Side-chain changes in a minibinder against a Lachnospiraceae PTS EIIB domain

The starting design was a helical minibinder of 88 residues that lay with its first two helices against the target, a PTS EIIB type-3 domain-containing protein from Lachnospiraceae. The structures and binding effects described here, however plausible, were computed and not measured.

Target sequence: MKRIVLICMSGLSTNLLVNKMKRTAKERGIEAEICAMSELAFTRYEKPTDVLLLGPQVSFRLEEMKQKLCPAGVRVALIEPENFARMDAEAVLQQAMEA

Starting binder sequence: SKMLAAQLWLIRTLRAILKKHPESTGGIMLIVLELAANASRPMPTDTPEDRRAKRRILRLGGSLARELAKVDPEAVADVLEEAARASQ

The two are predicted to dock like this:
Amino acid sequence: MKRIVLICMSGLSTNLLVNKMKRTAKERGIEAEICAMSELAFTRYEKPTDVLLLGPQVSFRLEEMKQKLCPAGVRVALIEPENFARMDAEAVLQQAMEA
Amino acid sequence: SKMLAAQLWLIRTLRAILKKHPESTGGIMLIVLELAANASRPMPTDTPEDRRAKRRILRLGGSLARELAKVDPEAVADVLEEAARASQ
Repeated sequence: MKRIVLICMSGLSTNLLVNKMKRTAKERGIEAEICAMSELAFTRYEKPTDVLLLGPQVSFRLEEMKQKLCPAGVRVALIEPENFARMDAEAVLQQAMEA
Repeated sequence: SKMLAAQLWLIRTLRAILKKHPESTGGIMLIVLELAANASRPMPTDTPEDRRAKRRILRLGGSLARELAKVDPEAVADVLEEAARASQ
């Protein structure tokens, strides 16, 4: 079970992408928990996280989040702007499942 | 602010993506709406530079939204309808 969290600015585009990612994971037999939240909500999020994906709107946080979370074993990556804009759930899921 | 600079960069990047992927008009429109909503809210902590950046975001976002409506008007209409439902 891989636990994937997306951090983006707002809910509508993020919810659409997350729902597509959940469908893709189910279709491909990938065991993953996928959710989205604000940066503030993440500071209070107590569940273990394996992968943190940053939306392009918060790209400026990438290095800071890597520095904070890498010691805890969290992989942090930026969602490629092209994949986010295309709502390419398969590509984004691939980003989450790879190193 | 670094957030507003990233948002300006994103708008420019989205215009390039639209040229490569016109099928992404709906997804791009969603992002533009979200950036515009954020830029439309004044914050007590806004500096004069922040206010200028927000105005640029709104101007560039509006220009991109008009371009999106030319490329795929049905995709834009669908996004606006979904956004209206979400705001109920």

On the binder's first helix, K2 and M3 rested on target F60, L10 on P56 and Q57, and W9, T13 and I17 around P81. Binder K20 and H21 made polar contacts with target E82. On the second helix, L30 covered target L12 and S13, I31 met F84 and A85, and E34 hydrogen-bonded to S10 and S13. Each mutant was made from, and compared with, the best design so far, called the parent.

The first mutant combined A6S and L30R. Binder A6 had only grazed target S59 and F60, while L30 had lain on L12 and S13. The predicted effect was positive, and both changes were carried forward. S6 remained marginal, but R30 also reached target L16 and hydrogen-bonded to the backbone of L12, against which binder L33 and A83 now settled. Arginine's long stem and polar tip probably suited this patch, although neither change was tested alone.

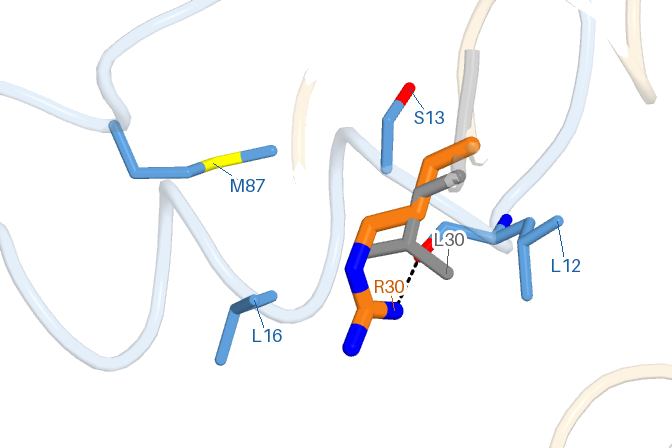
L30R beside target L12, S13, L16 and M87, with the old side chain gray, the new one orange and target residues blue. In every panel, a dashed line is a polar contact in that particular model; the text counts only contacts that most of the models share.

R30F replaced that arginine, with its packing and backbone hydrogen bond, by an aromatic ring. This had a negative predicted effect. Phenylalanine still covered target L12, S13 and L16 but could not donate the bond, and binder L33, E82 and A83 came away from L12. Hydrophobic coverage alone was apparently a poor substitute.

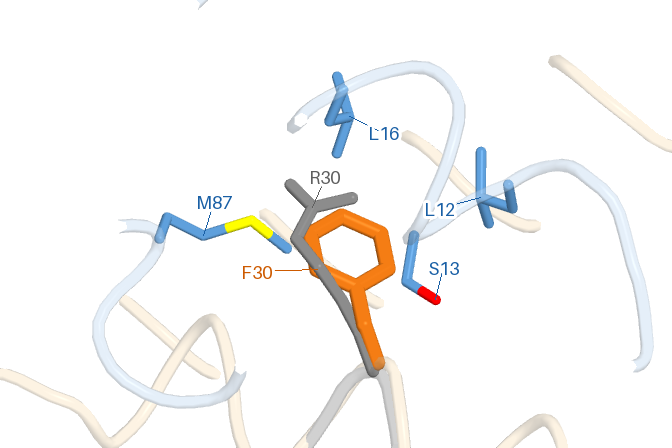
R30F with target L12, S13, L16 and M87.

L14F and I31Y were made together. In the parent, L14 scarcely reached target A85, whereas I31 sat against F84 and A85. For this pair the predicted effect was negative. F14 packed against target P81, F84 and A85, Y31 lay on Q57 instead, and the salt bridge from binder K20 to target E82 disappeared. The larger rings may have rearranged the fit around this hydrophobic patch.

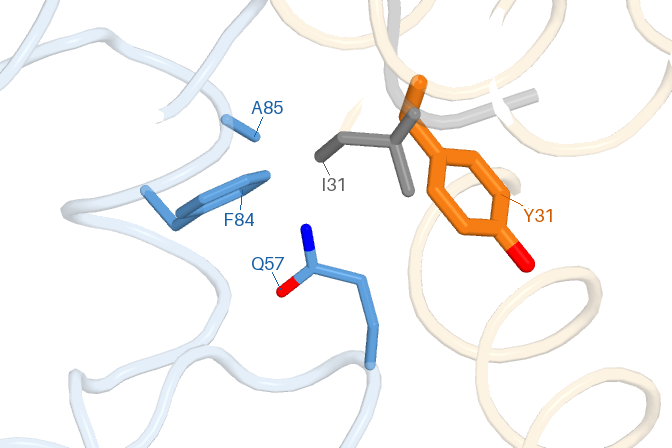
I31Y with target Q57, F84 and A85.

L35Y enlarged a second-helix leucine that touched target Q57. The predicted effect was negative. Tyrosine found no new partner, and despite some added packing along the first helix, binder L10 left target Q57, S24 left R86, and R30 lost its backbone hydrogen bond. The extra bulk seemed to shift the binder.

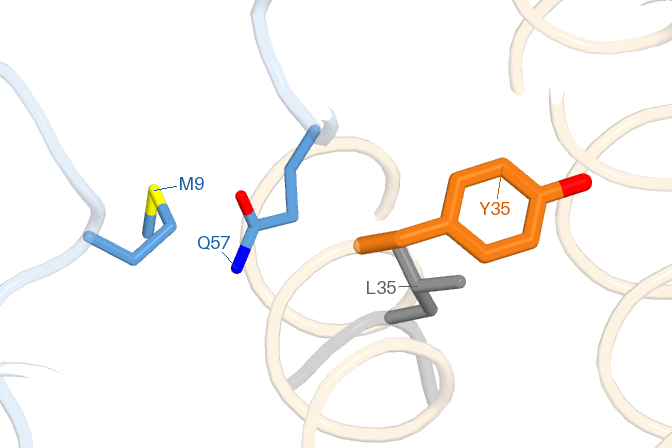
L35Y beside target M9 and Q57.

I31K put a charge in place of the isoleucine lying on target F84 and A85. Its predicted effect was strongly negative, and the complex could no longer be modelled with confidence. A likely cause was the cost of stripping water from a lysine against a nonpolar surface.

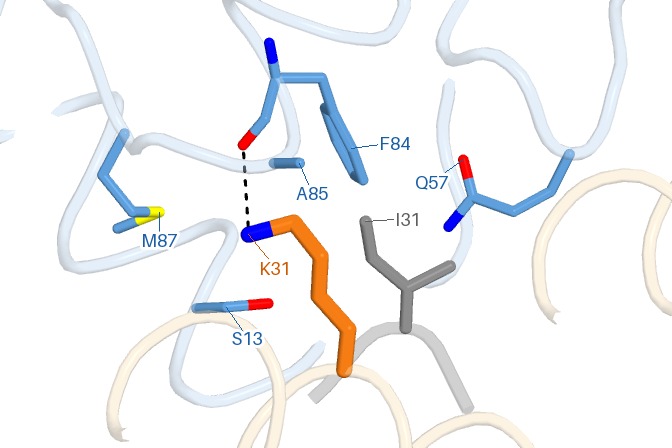
I31K among target S13, Q57, F84, A85 and M87.

L14F was next made alone, at the leucine that just brushed target A85. A large negative effect was predicted, larger than when I31Y had accompanied it. The ring only skimmed target P81 and A85, while binder R30 lost its hold on L12 and S24 left R86. The local contacts did not explain so large a loss, which may have reflected packing within the binder.

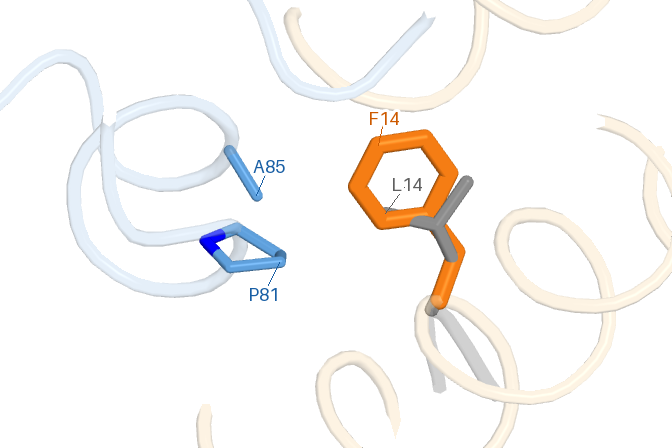
L14F near target P81 and A85.

Another mutant paired K2R with R30H. The parent's K2 lightly touched target F60, and its R30 spanned L12, S13 and L16. Here the predicted effect was negative. R2 was as peripheral as the lysine, whereas H30 kept L12 and S13 but lost L16 and the backbone hydrogen bond. Taken with R30F, this suggested that a ring could not match arginine's flexible reach, though K2R may have contributed.

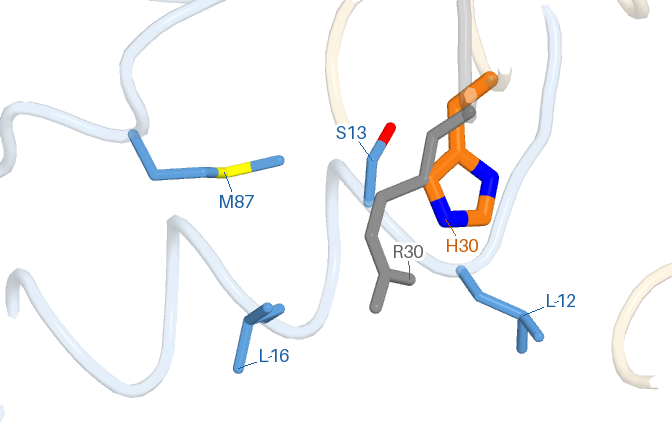
R30H with target L12, S13, L16 and M87.

I31K and L35Y were then combined, replacing the side chains that met target F84 and A85, and Q57, respectively. The predicted effect was strongly negative. No reliable placement of the binder emerged, as with I31K alone, so the lysine was probably enough to account for the result.

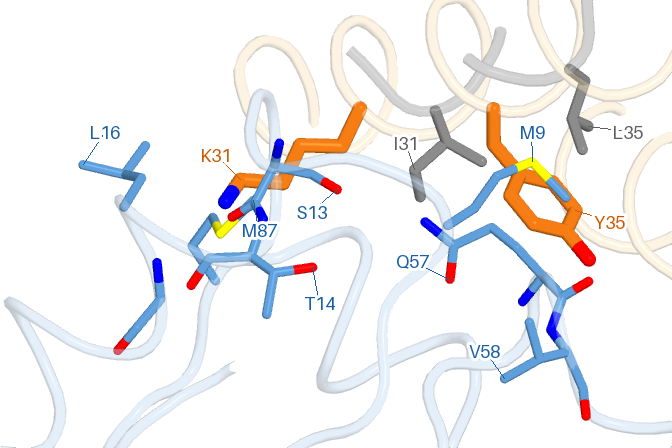
The I31K and L35Y mutant laid onto the parent's pose, with target residues including M9, S13, L16, Q57 and M87.

L10Y introduced a phenolic ring where leucine had rested on target P56 and Q57. The predicted effect was essentially neutral, and the parent was retained. Tyrosine kept those partners, extended to target P81 and F84, and hydrogen-bonded to the backbone of P81 and A85. Binder R30, however, withdrew from L12 and S13, so gains on one helix may have been cancelled on the other.

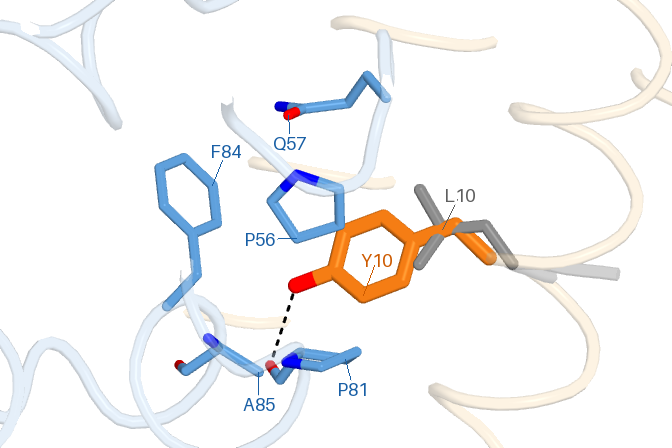
L10Y among target P56, Q57, P81, F84 and A85.

Q7M and S24T altered a glutamine that hydrogen-bonded to the backbone of target Q57 and a loop serine that touched R86. Together they had a negative predicted effect. Methionine traded the bond for packing against target F60, and threonine stayed on R86, but binder H21 lost its packing there and K20 its salt bridge. Lost polar contacts were a plausible cause, with either change possibly responsible.

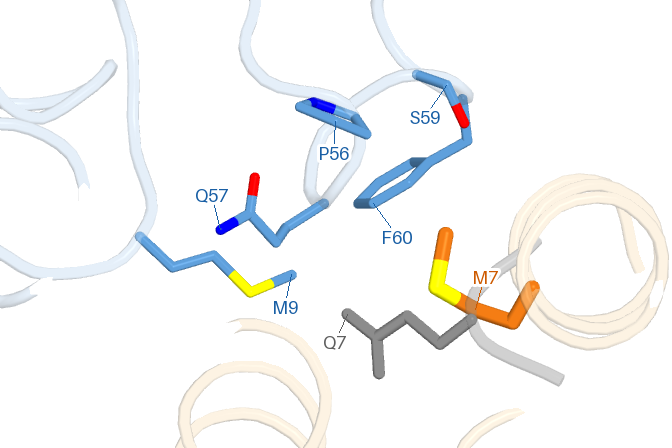
Q7M with target M9, P56, Q57, S59 and F60.

I17R and I31V changed the isoleucine over target P81, E82 and A85 and the one over F84 and A85. The effect was predicted to be strongly negative, and no dependable model of the complex was obtained. Although arginine might have paired with target E82, it brought charge to a largely nonpolar contact, while valine offered less filling beside it. Either could have undermined the fit.

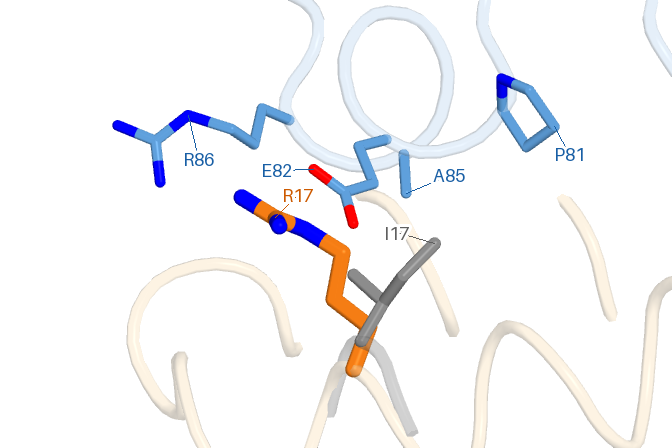
I17R with target P81, E82, A85 and R86.

L14I merely moved the branch point of a side chain in faint contact with target A85. The predicted effect was negative and large. Isoleucine made no persistent target contact, and binder R30 lost its hydrogen bond to L12 and A83 its packing there. These differences hardly explained the result. Since phenylalanine had also fared poorly, leucine's particular shape may have supported the binder's own fold.

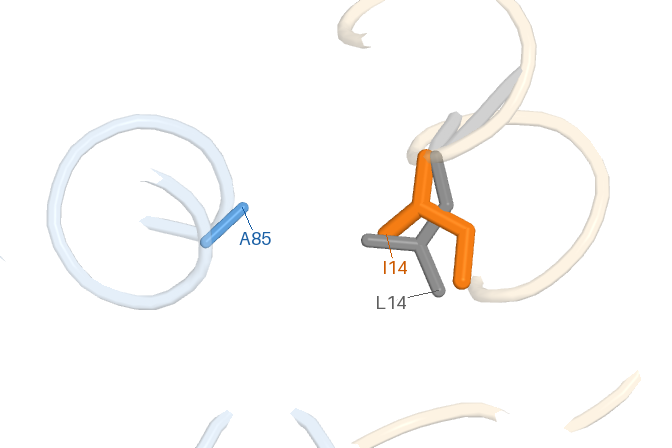
L14I near target A85.

L33V shortened a second-helix residue that leaned on target L12. The predicted effect was positive, and this mutant became the parent. Valine touched the same residue and nothing else changed at the interface, so the contacts left the gain unexplained.

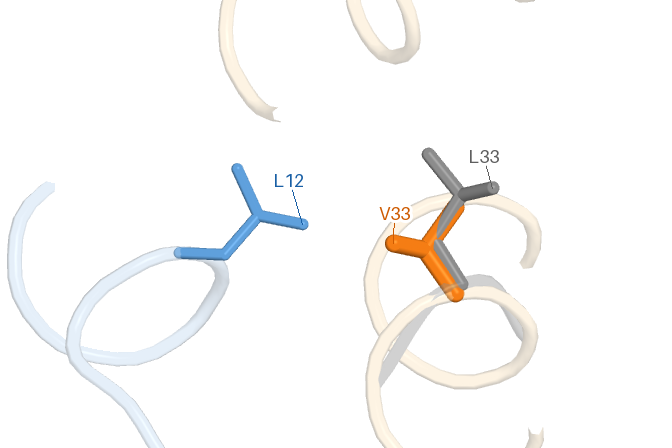
L33V beside target L12.

M3R and E82A replaced the methionine on target F60 and the binder's own E82, which reached target L12 from the fourth helix. A negative effect was predicted. R3 stayed on F60 and formed a salt bridge with target E39, but also came close to the like charge of R61. Binder A82 hardly reached L12, and A83 left it. Repulsion, thinner packing around L12, or both may have outweighed the new bridge.

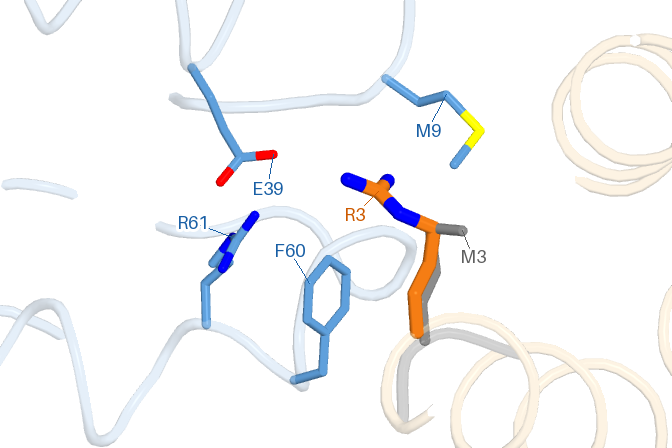
M3R among target M9, E39, F60 and R61.

L10P came with K20R, at the leucine on target P56 and Q57 and the lysine paired with target E82. Their predicted effect was strongly negative. Arginine preserved the salt bridge, but proline only grazed target S59, and binder Q7 and R30 lost their hydrogen bonds to the target backbone. Proline was the likelier cause, because it lacks the amide hydrogen needed within a helix and offers little reach.

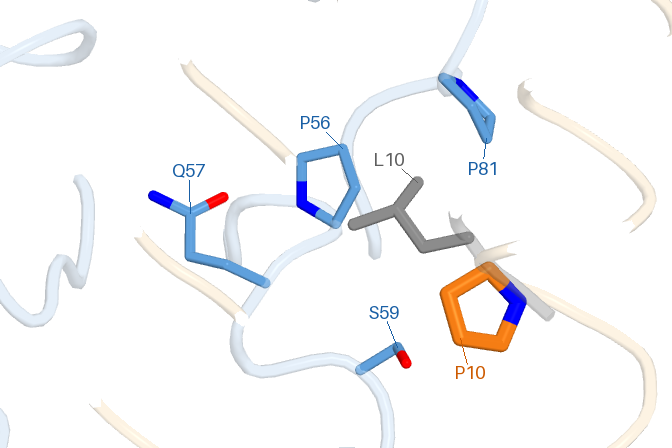
L10P with target P56, Q57, S59 and P81.

M3V and L10F replaced the methionine on target F60 and the leucine on P56 and Q57. The predicted effect was positive, and both changes passed into the parent. F10 kept the leucine's partners and added target P81 and F84. V3 only brushed Q57 and V58, while binder K2 and A5 took up F60. The ring's broader coverage plausibly outweighed the loss of the Q7 and R30 hydrogen bonds and of V33's contact with target L12. Tyrosine had covered the same surface without a net gain, however, so M3V may also have mattered.

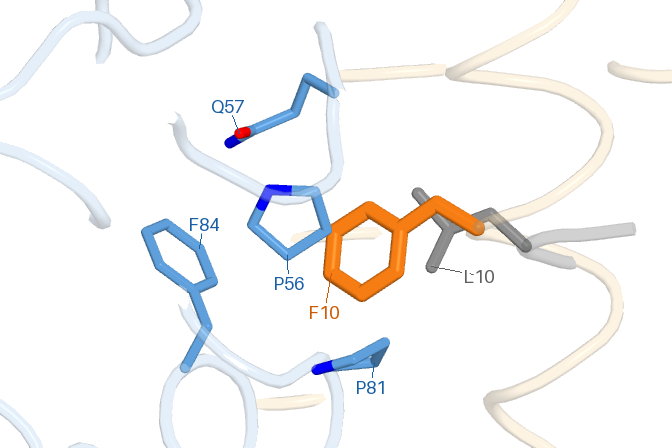
L10F among target P56, Q57, P81 and F84.

F10M and T13F removed the ring spanning target P56, Q57, P81 and F84 and placed one a turn further along, where threonine had touched P81. This had a strongly negative predicted effect. Methionine held only P56, and F13 lay on target P81 and E82. A ring at position 13 apparently could not stand in for one at 10, or was itself disruptive.

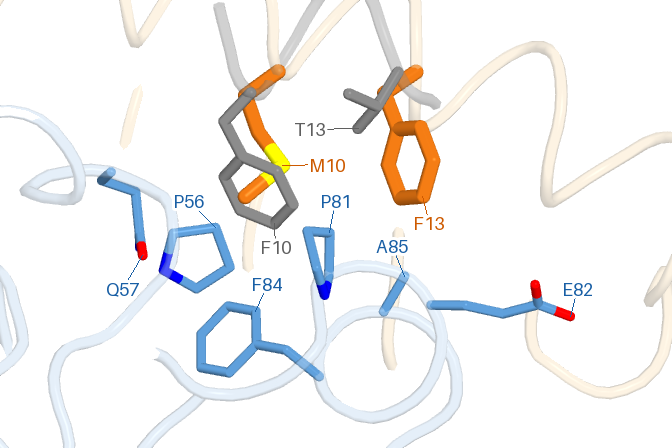
F10M and T13F with target P56, Q57, P81, E82, F84 and A85.

The best design overall carried M3V, A6S, L10F, L30R and L33V. Relative to the start, their combined predicted effect was strongly positive, and the interface was modelled with confidence.

Final binder sequence: SKVLASQLWFIRTLRAILKKHPESTGGIMRIVVELAANASRPMPTDTPEDRRAKRRILRLGGSLARELAKVDPEAVADVLEEAARASQ

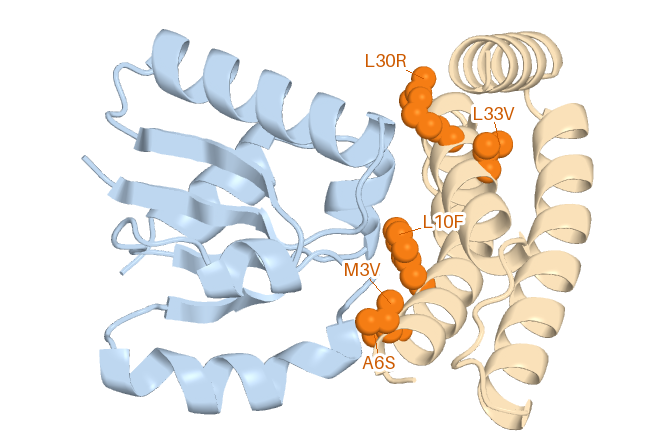
The whole final complex, with the target pale blue, the binder pale orange and the side chains that differ from the start as orange spheres.

The predictions favored a hydrophobic centre, with binder F10 bridging target P56, Q57, P81 and F84, and isoleucines at 17 and 31 covering the surface around A85. Around that centre in the best design, binder K2, A5 and W9 flanked target F60, and a small polar residue, S6, bonded to the backbone of S59 and F60. Binder K20 and H21 supplied charged and polar partners for target E82, with H21 also engaging R86. At target L12, S13 and L16, the predictions preferred a long, polar-tipped arginine at binder position 30, accompanied by hydrogen bonds from E34, and valine over leucine at 33.

They disfavored lysine at binder position 31, rings at 30 or 35, and either replacement of L14, despite its slight contact with the target. Mutants carrying arginine at 3 or 17, or proline or methionine at 10, also lost ground, though always alongside another change. Added contacts were no guarantee of stronger predicted binding, since a gain on one helix often came with a loss elsewhere.